# A minibinder against the sheet face of a DUF4279 protein

The binder covered a surface built mainly from β-strands on a DUF4279 domain-containing protein from *Comamonas*, with aromatic, polar and charged side chains lying side by side. All structures and binding effects described here were computed, not measured in a laboratory.

Target sequence: MLISVQIFMQGDSLHPQEITEQIGISPTYAYAMGEKWMTGQGAIRSRPTGLWRWGISDEYDDAALISIVKRFCQPLSLCACSISEISGVERTWIDIFICKEMAEGDSSEVAFNLDSVSLKALCALNLPLEFTTSVIRAKS

Starting binder, a helical protein of 83 residues: MFDEKLEKLFDFFLSASNHESYALAYIVYKAKREPNPDSSDVRQYLDQADEIEVTDPELADVVADFKAYLRELLAELEAEEAQ

Structure prediction before any mutation:
């Protein structure tokens, strides 16, 4: 299984470099609205809004989720600014993503655990928390 | 298998924050972790990617890039395995 814990910031007036300076964390992926990029087939696309994203991804087990949440929350907890109130950012949220691959006949259920320490650390960030799960069939 | 293209695809698919893009990120992740893929591995990745319905045009372009990468790799592996 893959797990990813990420913070997302979106907004039409979002300035990625200003966010990086205020938070003190380099994003894993960021762009401003209208920024051009080229597809592998040569098409030119324009970003429909601004994005700033940082997160931690790892192979999931019960210990990995607790460890990821601690590593995710620690640098954000050190931020001197209010993360929910950064200029130009229209929406800020945390997403926990889990993807399971299942063989034929396996349960499609996704189960995971967070301890009270991890829940308190997430709560202290005072941001919306979303969970996204995907189940993909194993191919033979 | 380390490949800068797979790293860029992984970062892109993780940034869309939706079910389809995340499922594609997982397939890229499996490809990244396999040090010595064979044609069966790559065919599995393609079959899984083909099952993901993509309606966003920007996402569809990047998915096409990923599938083209896998098809080229599959052709190379099949040629080697035929020897």
């Amino acid at each position: 299984m893959l797990i990813s814990v990420q913070i997302f910031m979106q907004g039409d007036s979002l300035h990625p470099q200003e966010i990086t300076e205020q938070i003190g964390i380099s994003p894993t992926y960021a762009y401003a609205m209208g920024e051009k990029w080229m597809t592998g087939q040569g098409a030119i696309r324009s970003r429909p809004t601004g994005l700033w994203r940082w997160g931690i991804s790892d192979e999931y087990d019960d210990a990995a989720l607790i460890s990821i949440v601690k590593r995710f929350c620690q640098p954000l907890s050190l931020c001197a600014c209010s993360i929910s109130e950064i200029s130009g950012v229209e929406r800020t949220w945390i997403d926990i993503f889990i993807c399971k691959e299942m063989a034929e006949g396996d349960s499609s259920e996704v189960a995971f655990n967070l301890d009270s320490v991890s829940l308190k650390a997430l709560c202290a960030l005072n941001l919306p928390l979303e969970f996204t799960t995907s189940v993909i069939r194993a191919k033979s | 298998m380390f490949d800068e293209k797979l790293e860029k695809l992984f970062d892109f698919f993780l940034s869309a924050s939706n079910h389809e893009s995340y499922a594609l990120a997982y397939i890229v992740y499996k490809a990244k972790r396999e040090p010595n893929p064979d044609s069966s591995d790559v065919r599995q990745y393609l079959d899984q990617a083909d099952e993901i319905e993509v309606t966003d045009p920007e996402l569809a372009d990047v998915v096409a890039d990923f599938k083209a990468y896998l098809r080229e790799l599959l052709a190379e592996l099949e040629a080697e395995e035929a020897q």

Every mutation was made in the binder, and each design was compared with the template, the best design up to that point.

## Helix 1 and the neighbouring contacts

Introducing Ser15 to Gly into helix 1 lowered the predicted affinity. The serine had rested against target Tyr29 and hydrogen-bonded to target Arg53, and without it no reliable binding arrangement emerged. Glycine lacks the hydroxyl and tends to loosen helices, either of which could have mattered.

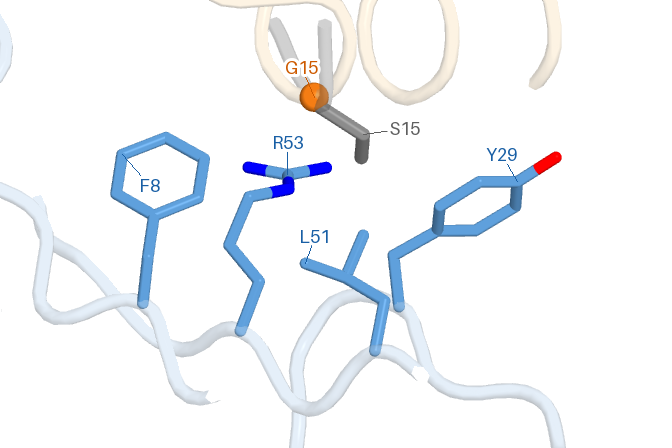
Ser15 to Gly near target Tyr29 and Arg53, with the old side chain in gray, the new in orange and target residues in blue. Each close-up shows one of several predicted models, with close polar atoms joined by dashes; the discussion ignores those that don't recur across predictions.

Applied together, Leu14 to Met, Tyr45 to Arg, Asp47 to Glu and Ala64 to Arg were predicted to benefit binding, and this design became the template. Met14 kept the leucine's contacts with target Gln6 and Phe97 and added a backbone hydrogen bond to target Arg53. On helix 3, Arg45 and Glu47 formed new salt bridges with target Glu101 and Lys139, respectively, while binder Ser17 gained hydrogen bonds to target Trp93 and Thr132. These gains may have outweighed placing Arg64 near the like-charged target Arg45, although no mutation could be credited alone.

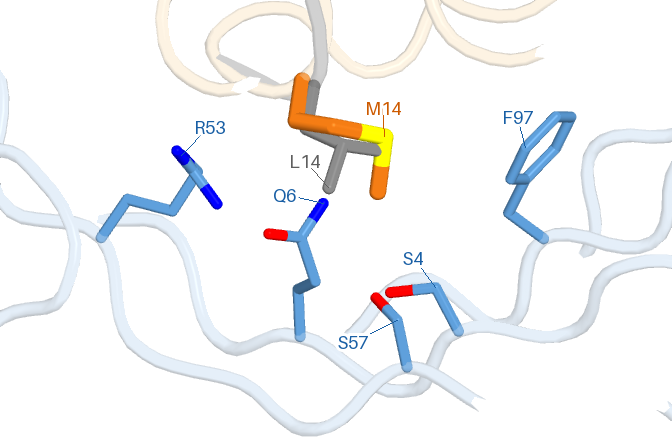
Leu14 to Met among target Gln6, Arg53 and Phe97.

After Asp11 to Leu, Ser17 to Asp, Tyr26 to Trp and Arg45 to Leu, predicted binding was greatly reduced. The complex could not be modelled with confidence. The design had replaced Ser17, Tyr26 with its hydrogen bond to target Glu101, the arginine paired with that glutamate, and an aspartate beside target Arg53, so several polar contacts were at risk at once.

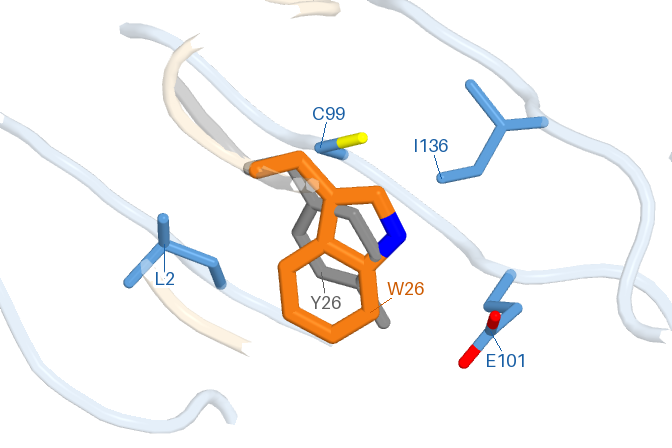
Tyr26 to Trp, laid onto the template's pose, near target Leu2, Cys99, Glu101 and Ile136.

For predicted binding, Ala16 to Phe was essentially inconsequential, and the template was retained. Both residues only grazed target Phe8, suggesting that this loop position offered a larger ring little to pack against.

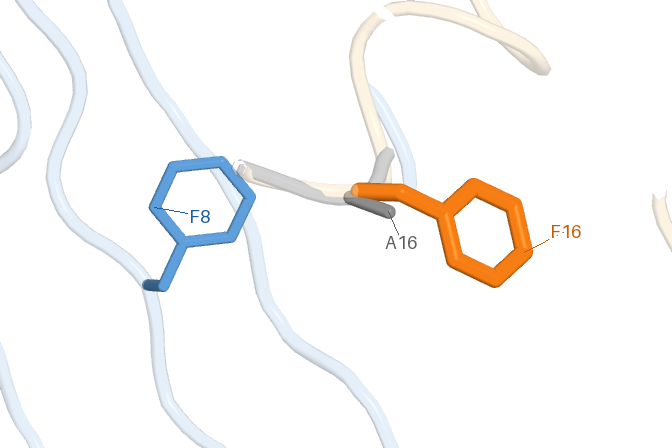
Ala16 to Phe beside target Phe8.

With Asp11 to Phe, Ala16 to Leu and Val62 to Glu in place, the binder was predicted to underperform the template. Phe11 lay against target Thr28, giving up the aspartate's contacts with target Tyr29 and Arg53, and Leu16 found no lasting partner. On helix 4, Glu62 stayed on target Trp37 and added a hydrogen bond to the target Gly40 backbone. This apparently did not offset the losses, which included both hydrogen bonds of binder Ser17.

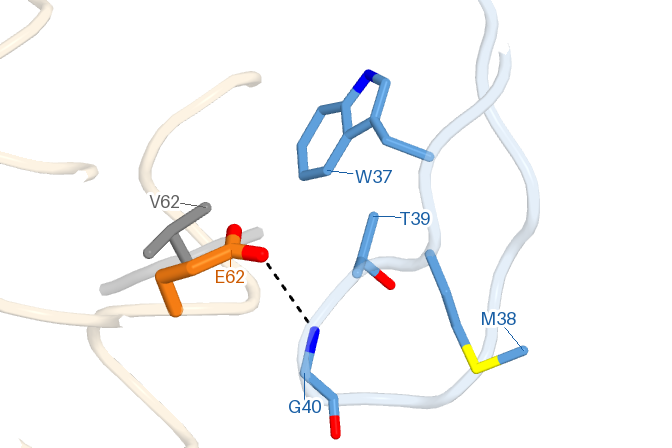
Val62 to Glu near target Trp37, Thr39 and Gly40.

## Helices 2 and 3 and the edges of the site

Introducing Gln44 to Asn raised the predicted affinity, and the mutation was carried forward. Both amides packed against target Lys139, so the local contact did not explain the gain. Farther away, binder Tyr29 gained hydrogen bonds to target Asp58 and Glu59, and binder Lys30 paired with the latter, perhaps reflecting a small reseating of the binder.

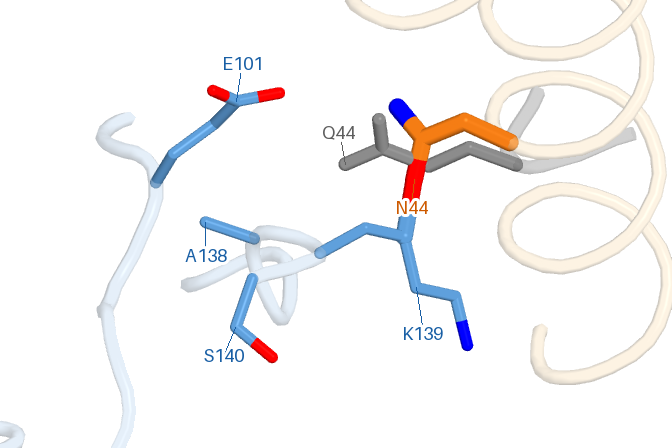
Gln44 to Asn beside target Lys139.

The combination of Ala23 to Ser, Tyr29 to Asn, Asn44 to Asp and Gln48 to Val was predicted to be strongly detrimental. Val48 could not reproduce the glutamine's hydrogen bonds to target Glu101 and the Arg137 backbone, Asp44 scarcely reached target Lys139, and the smaller Asn29 no longer packed on target Glu59. Although Ser23 bonded to target Ser134, the binder shifted, and its Ser17 lost hold of target Trp93.

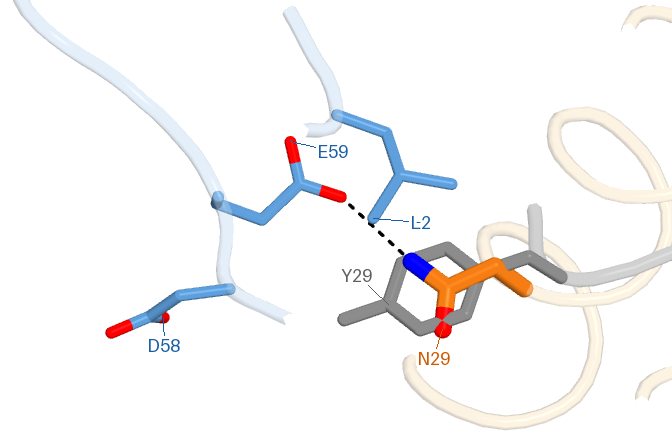
Tyr29 to Asn near target Leu2, Asp58 and Glu59.

Predicted binding after Lys30 to Tyr, Glu47 to Leu and Arg64 to Leu was reduced. Tyr30 and Leu47 still touched target Glu59 and Lys139, respectively, but could not form the earlier salt bridges, a plausible cost beside charged partners. Leu64, like the arginine, hardly met target Gln41.

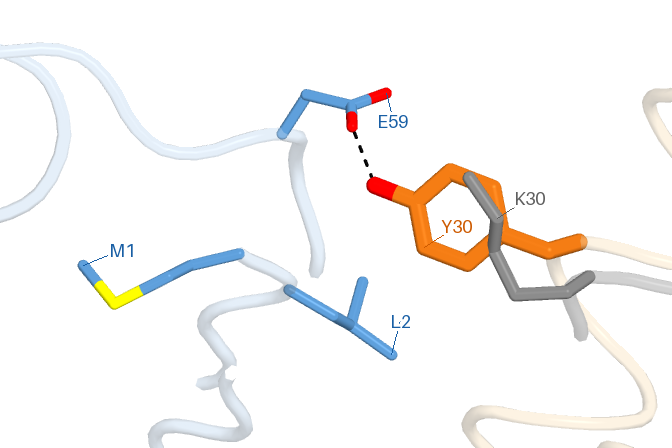
Lys30 to Tyr near target Leu2 and Glu59.

## The centre of the sheet and its surroundings

In the calculations, Asp11 to Glu, Tyr22 to Phe, Lys30 to Pro and Val62 to Ala were together very harmful. No dependable complex was obtained. Tyr22 had lain on target Phe97 and Thr132 while hydrogen-bonding to target Gln6 and Asp95, which phenylalanine cannot do. Proline could also have distorted helix 2, and alanine offered target Trp37 less surface, so the cause remained unresolved.

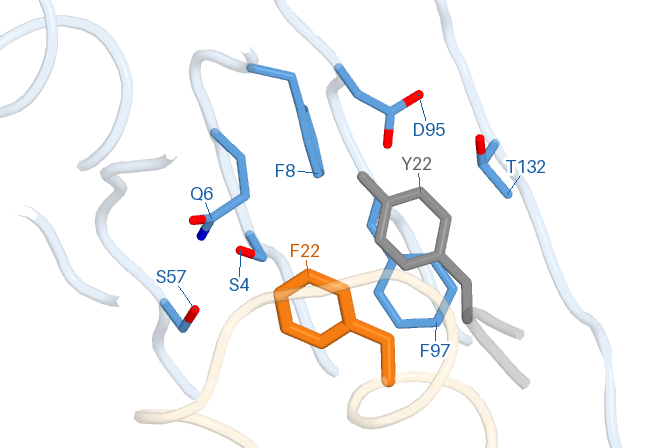
Tyr22 to Phe among target Gln6, Asp95, Phe97 and Thr132.

Carrying Tyr22 to Phe, Lys30 to Gln, Arg45 to Glu and Glu58 to Lys, the binder was expected to fall far short of the template. Its position was again uncertain. Besides removing the hydroxyl, the design neutralised the partner of target Glu59 and put a negative charge where arginine had paired with target Glu101, probably inviting repulsion.

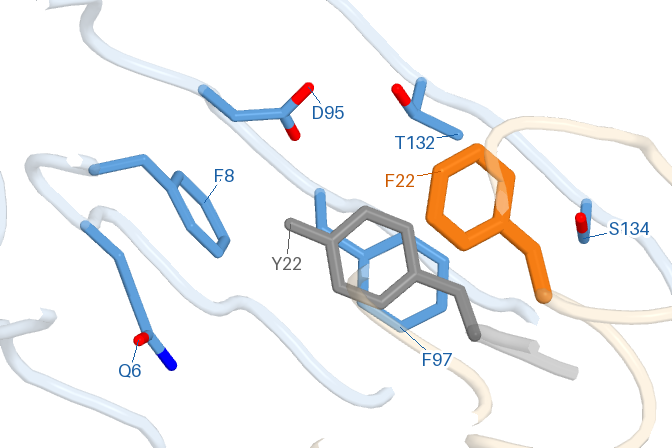
Tyr22 to Phe with target Gln6, Phe8, Asp95 and Phe97.

Introducing Ser17 to Arg, His19 to Ser and Arg64 to Thr sharply lowered the predicted affinity. Arg17 leaned on target Phe8 and Trp93 but lost the serine's hydrogen bonds, suggesting that the loop suited a small polar residue. Ser19 replaced packing on target Ser134 with a backbone hydrogen bond, and Thr64 packed on target Gln41, without rescuing the design.

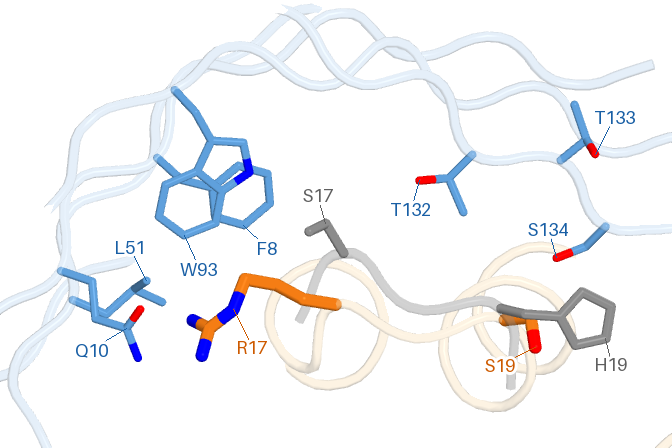
Ser17 to Arg and His19 to Ser near target Phe8, Trp93, Thr132 and Ser134.

Applied to the current template, Ser15 to Gly was predicted to be severely detrimental. This time a complex was modelled, in which glycine merely brushed target Phe8, Leu51 and Arg53, and the hydrogen bond to Arg53 was gone. Two designs with this mutation alone thus pointed to a need for the serine.

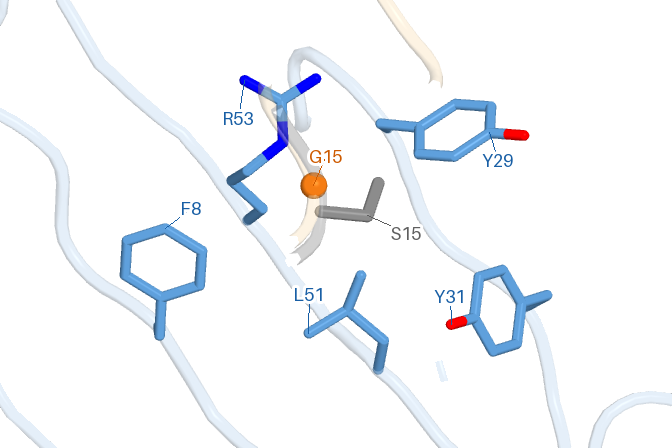
Ser15 to Gly near target Phe8, Leu51 and Arg53.

Predicted binding after Lys8 to Glu was about unchanged, and the mutation was not kept. Neither residue held a contact with the target, which probably explains why reversing this charge on helix 1 was tolerated.

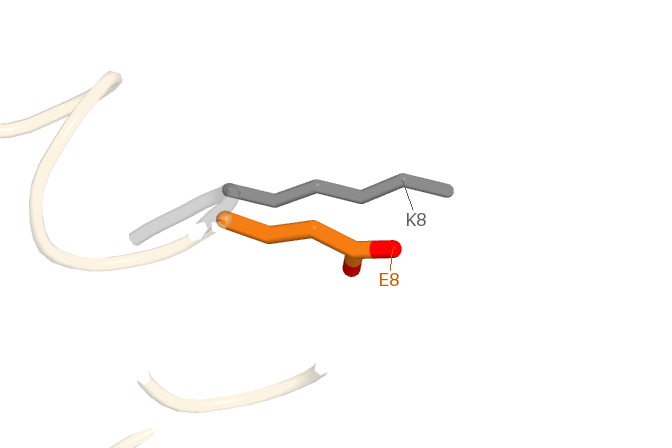
Lys8 to Glu, with no target residue close enough to be drawn.

## Aromatic and aliphatic contacts of helices 1 and 2

For modelled binding, Phe12 to Met, Tyr22 to Arg and Tyr26 to Phe were jointly harmful. Met12 remained on target Trp37, and Arg22 formed a salt bridge with target Asp95 but lost the hydrogen bond to target Gln6. Phe26 preserved the tyrosine's packing without its bond to target Glu101. Binder Ser17 also lost its bond to target Trp93, so the new charge pair may have been poor compensation for a disrupted polar network.

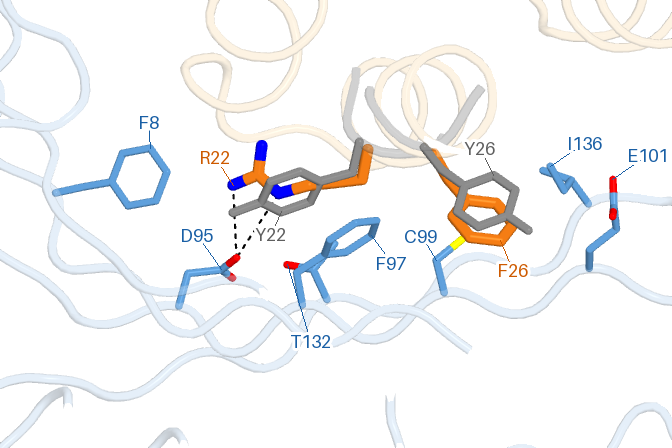
Tyr26 to Phe and Tyr22 to Arg near target Asp95, Phe97, Glu101 and Ile136.

With Asp3 to Ser, Met14 to Leu, Ser17 to Ala and His19 to Glu, the binder was predicted to trail the template by a wide margin. Position 3 stayed clear of the target. Leu14 packed on target Arg53 and Phe97 but lost the backbone bond to target Gln6, Ala17 retained only packing on target Phe8, and Glu19 drew away from target Ser134. Lost hydrogen bonds were again a likely contributor.

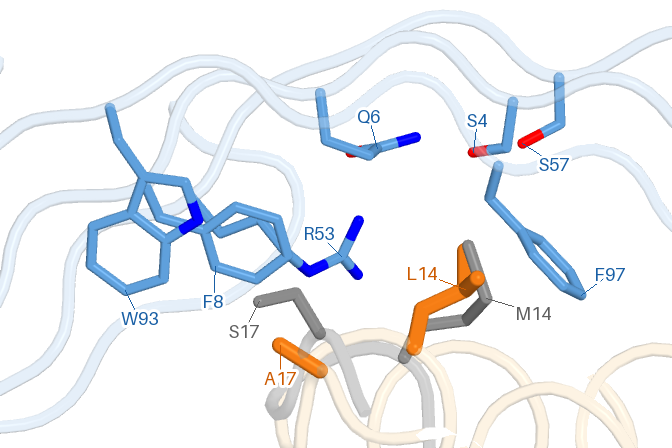
Met14 to Leu and Ser17 to Ala near target Gln6, Phe8, Trp93 and Phe97.

Introducing Phe10 to Trp, Tyr29 to Phe and Glu34 to Met raised the predicted affinity, and all three were kept. Trp10 packed on target Leu2 and Ser57, where the template's phenylalanine had no stable contact. Phe29 gave up the tyrosine's hydrogen bonds yet lay against target Leu2, Asp58 and Glu59, while position 34 remained outside the interface. Better aromatic cover around Leu2 was a reasonable explanation, though the mutations were not separated.

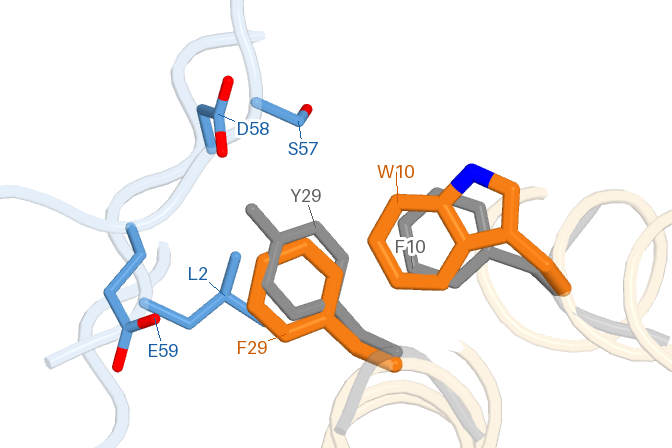
Tyr29 to Phe and Phe10 to Trp around target Leu2, Ser57, Asp58 and Glu59.

## What the target favoured

This last design was the best overall, with a confidently modelled interface and predicted binding far better than that of the starting binder.

Final sequence: MFDEKLEKLWDFFMSASNHESYALAYIVFKAKRMPNPDSSDVRNRLEQADEIEVTDPELADVVRDFKAYLRELLAELEAEEAQ

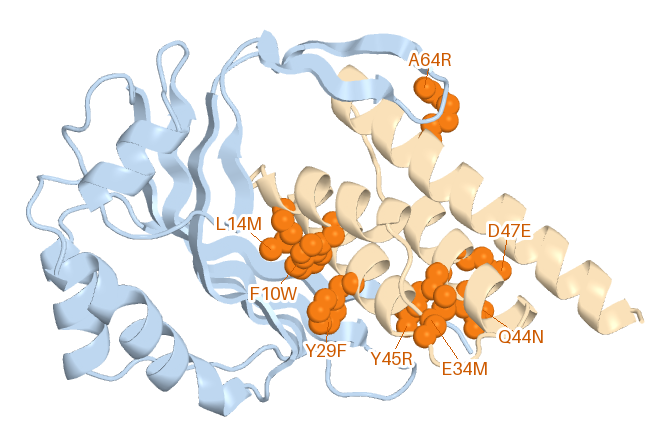
The final complex, with the target in pale blue, the binder in pale orange and side chains that differ from the start as orange spheres.

The predictions favoured small hydroxyl side chains at binder positions 15 and 17, facing target Arg53 and Trp93, with Asp11 and Met14 holding the adjacent sheet. They also favoured tyrosines at 22 and 26, combining packing with hydrogen bonds to target Asp95 and Glu101, and aromatic rings at 10 and 29 around target Leu2. Only the preferences for Ser15 and Asn44 rested on single mutations.

At the edges, the better designs placed positive residues at binder positions 30 and 45 opposite target Glu59 and Glu101, and Asn44, Glu47 and Gln48 along the target's C-terminal segment. Positions 8 and 16 offered little gain in the substitutions tried. The predictions argued against glycine at 15 and, less directly, against replacing Ser17 or Tyr22, removing complementary charges, or trading the hydrogen bonds of Gln48 for hydrophobic contact.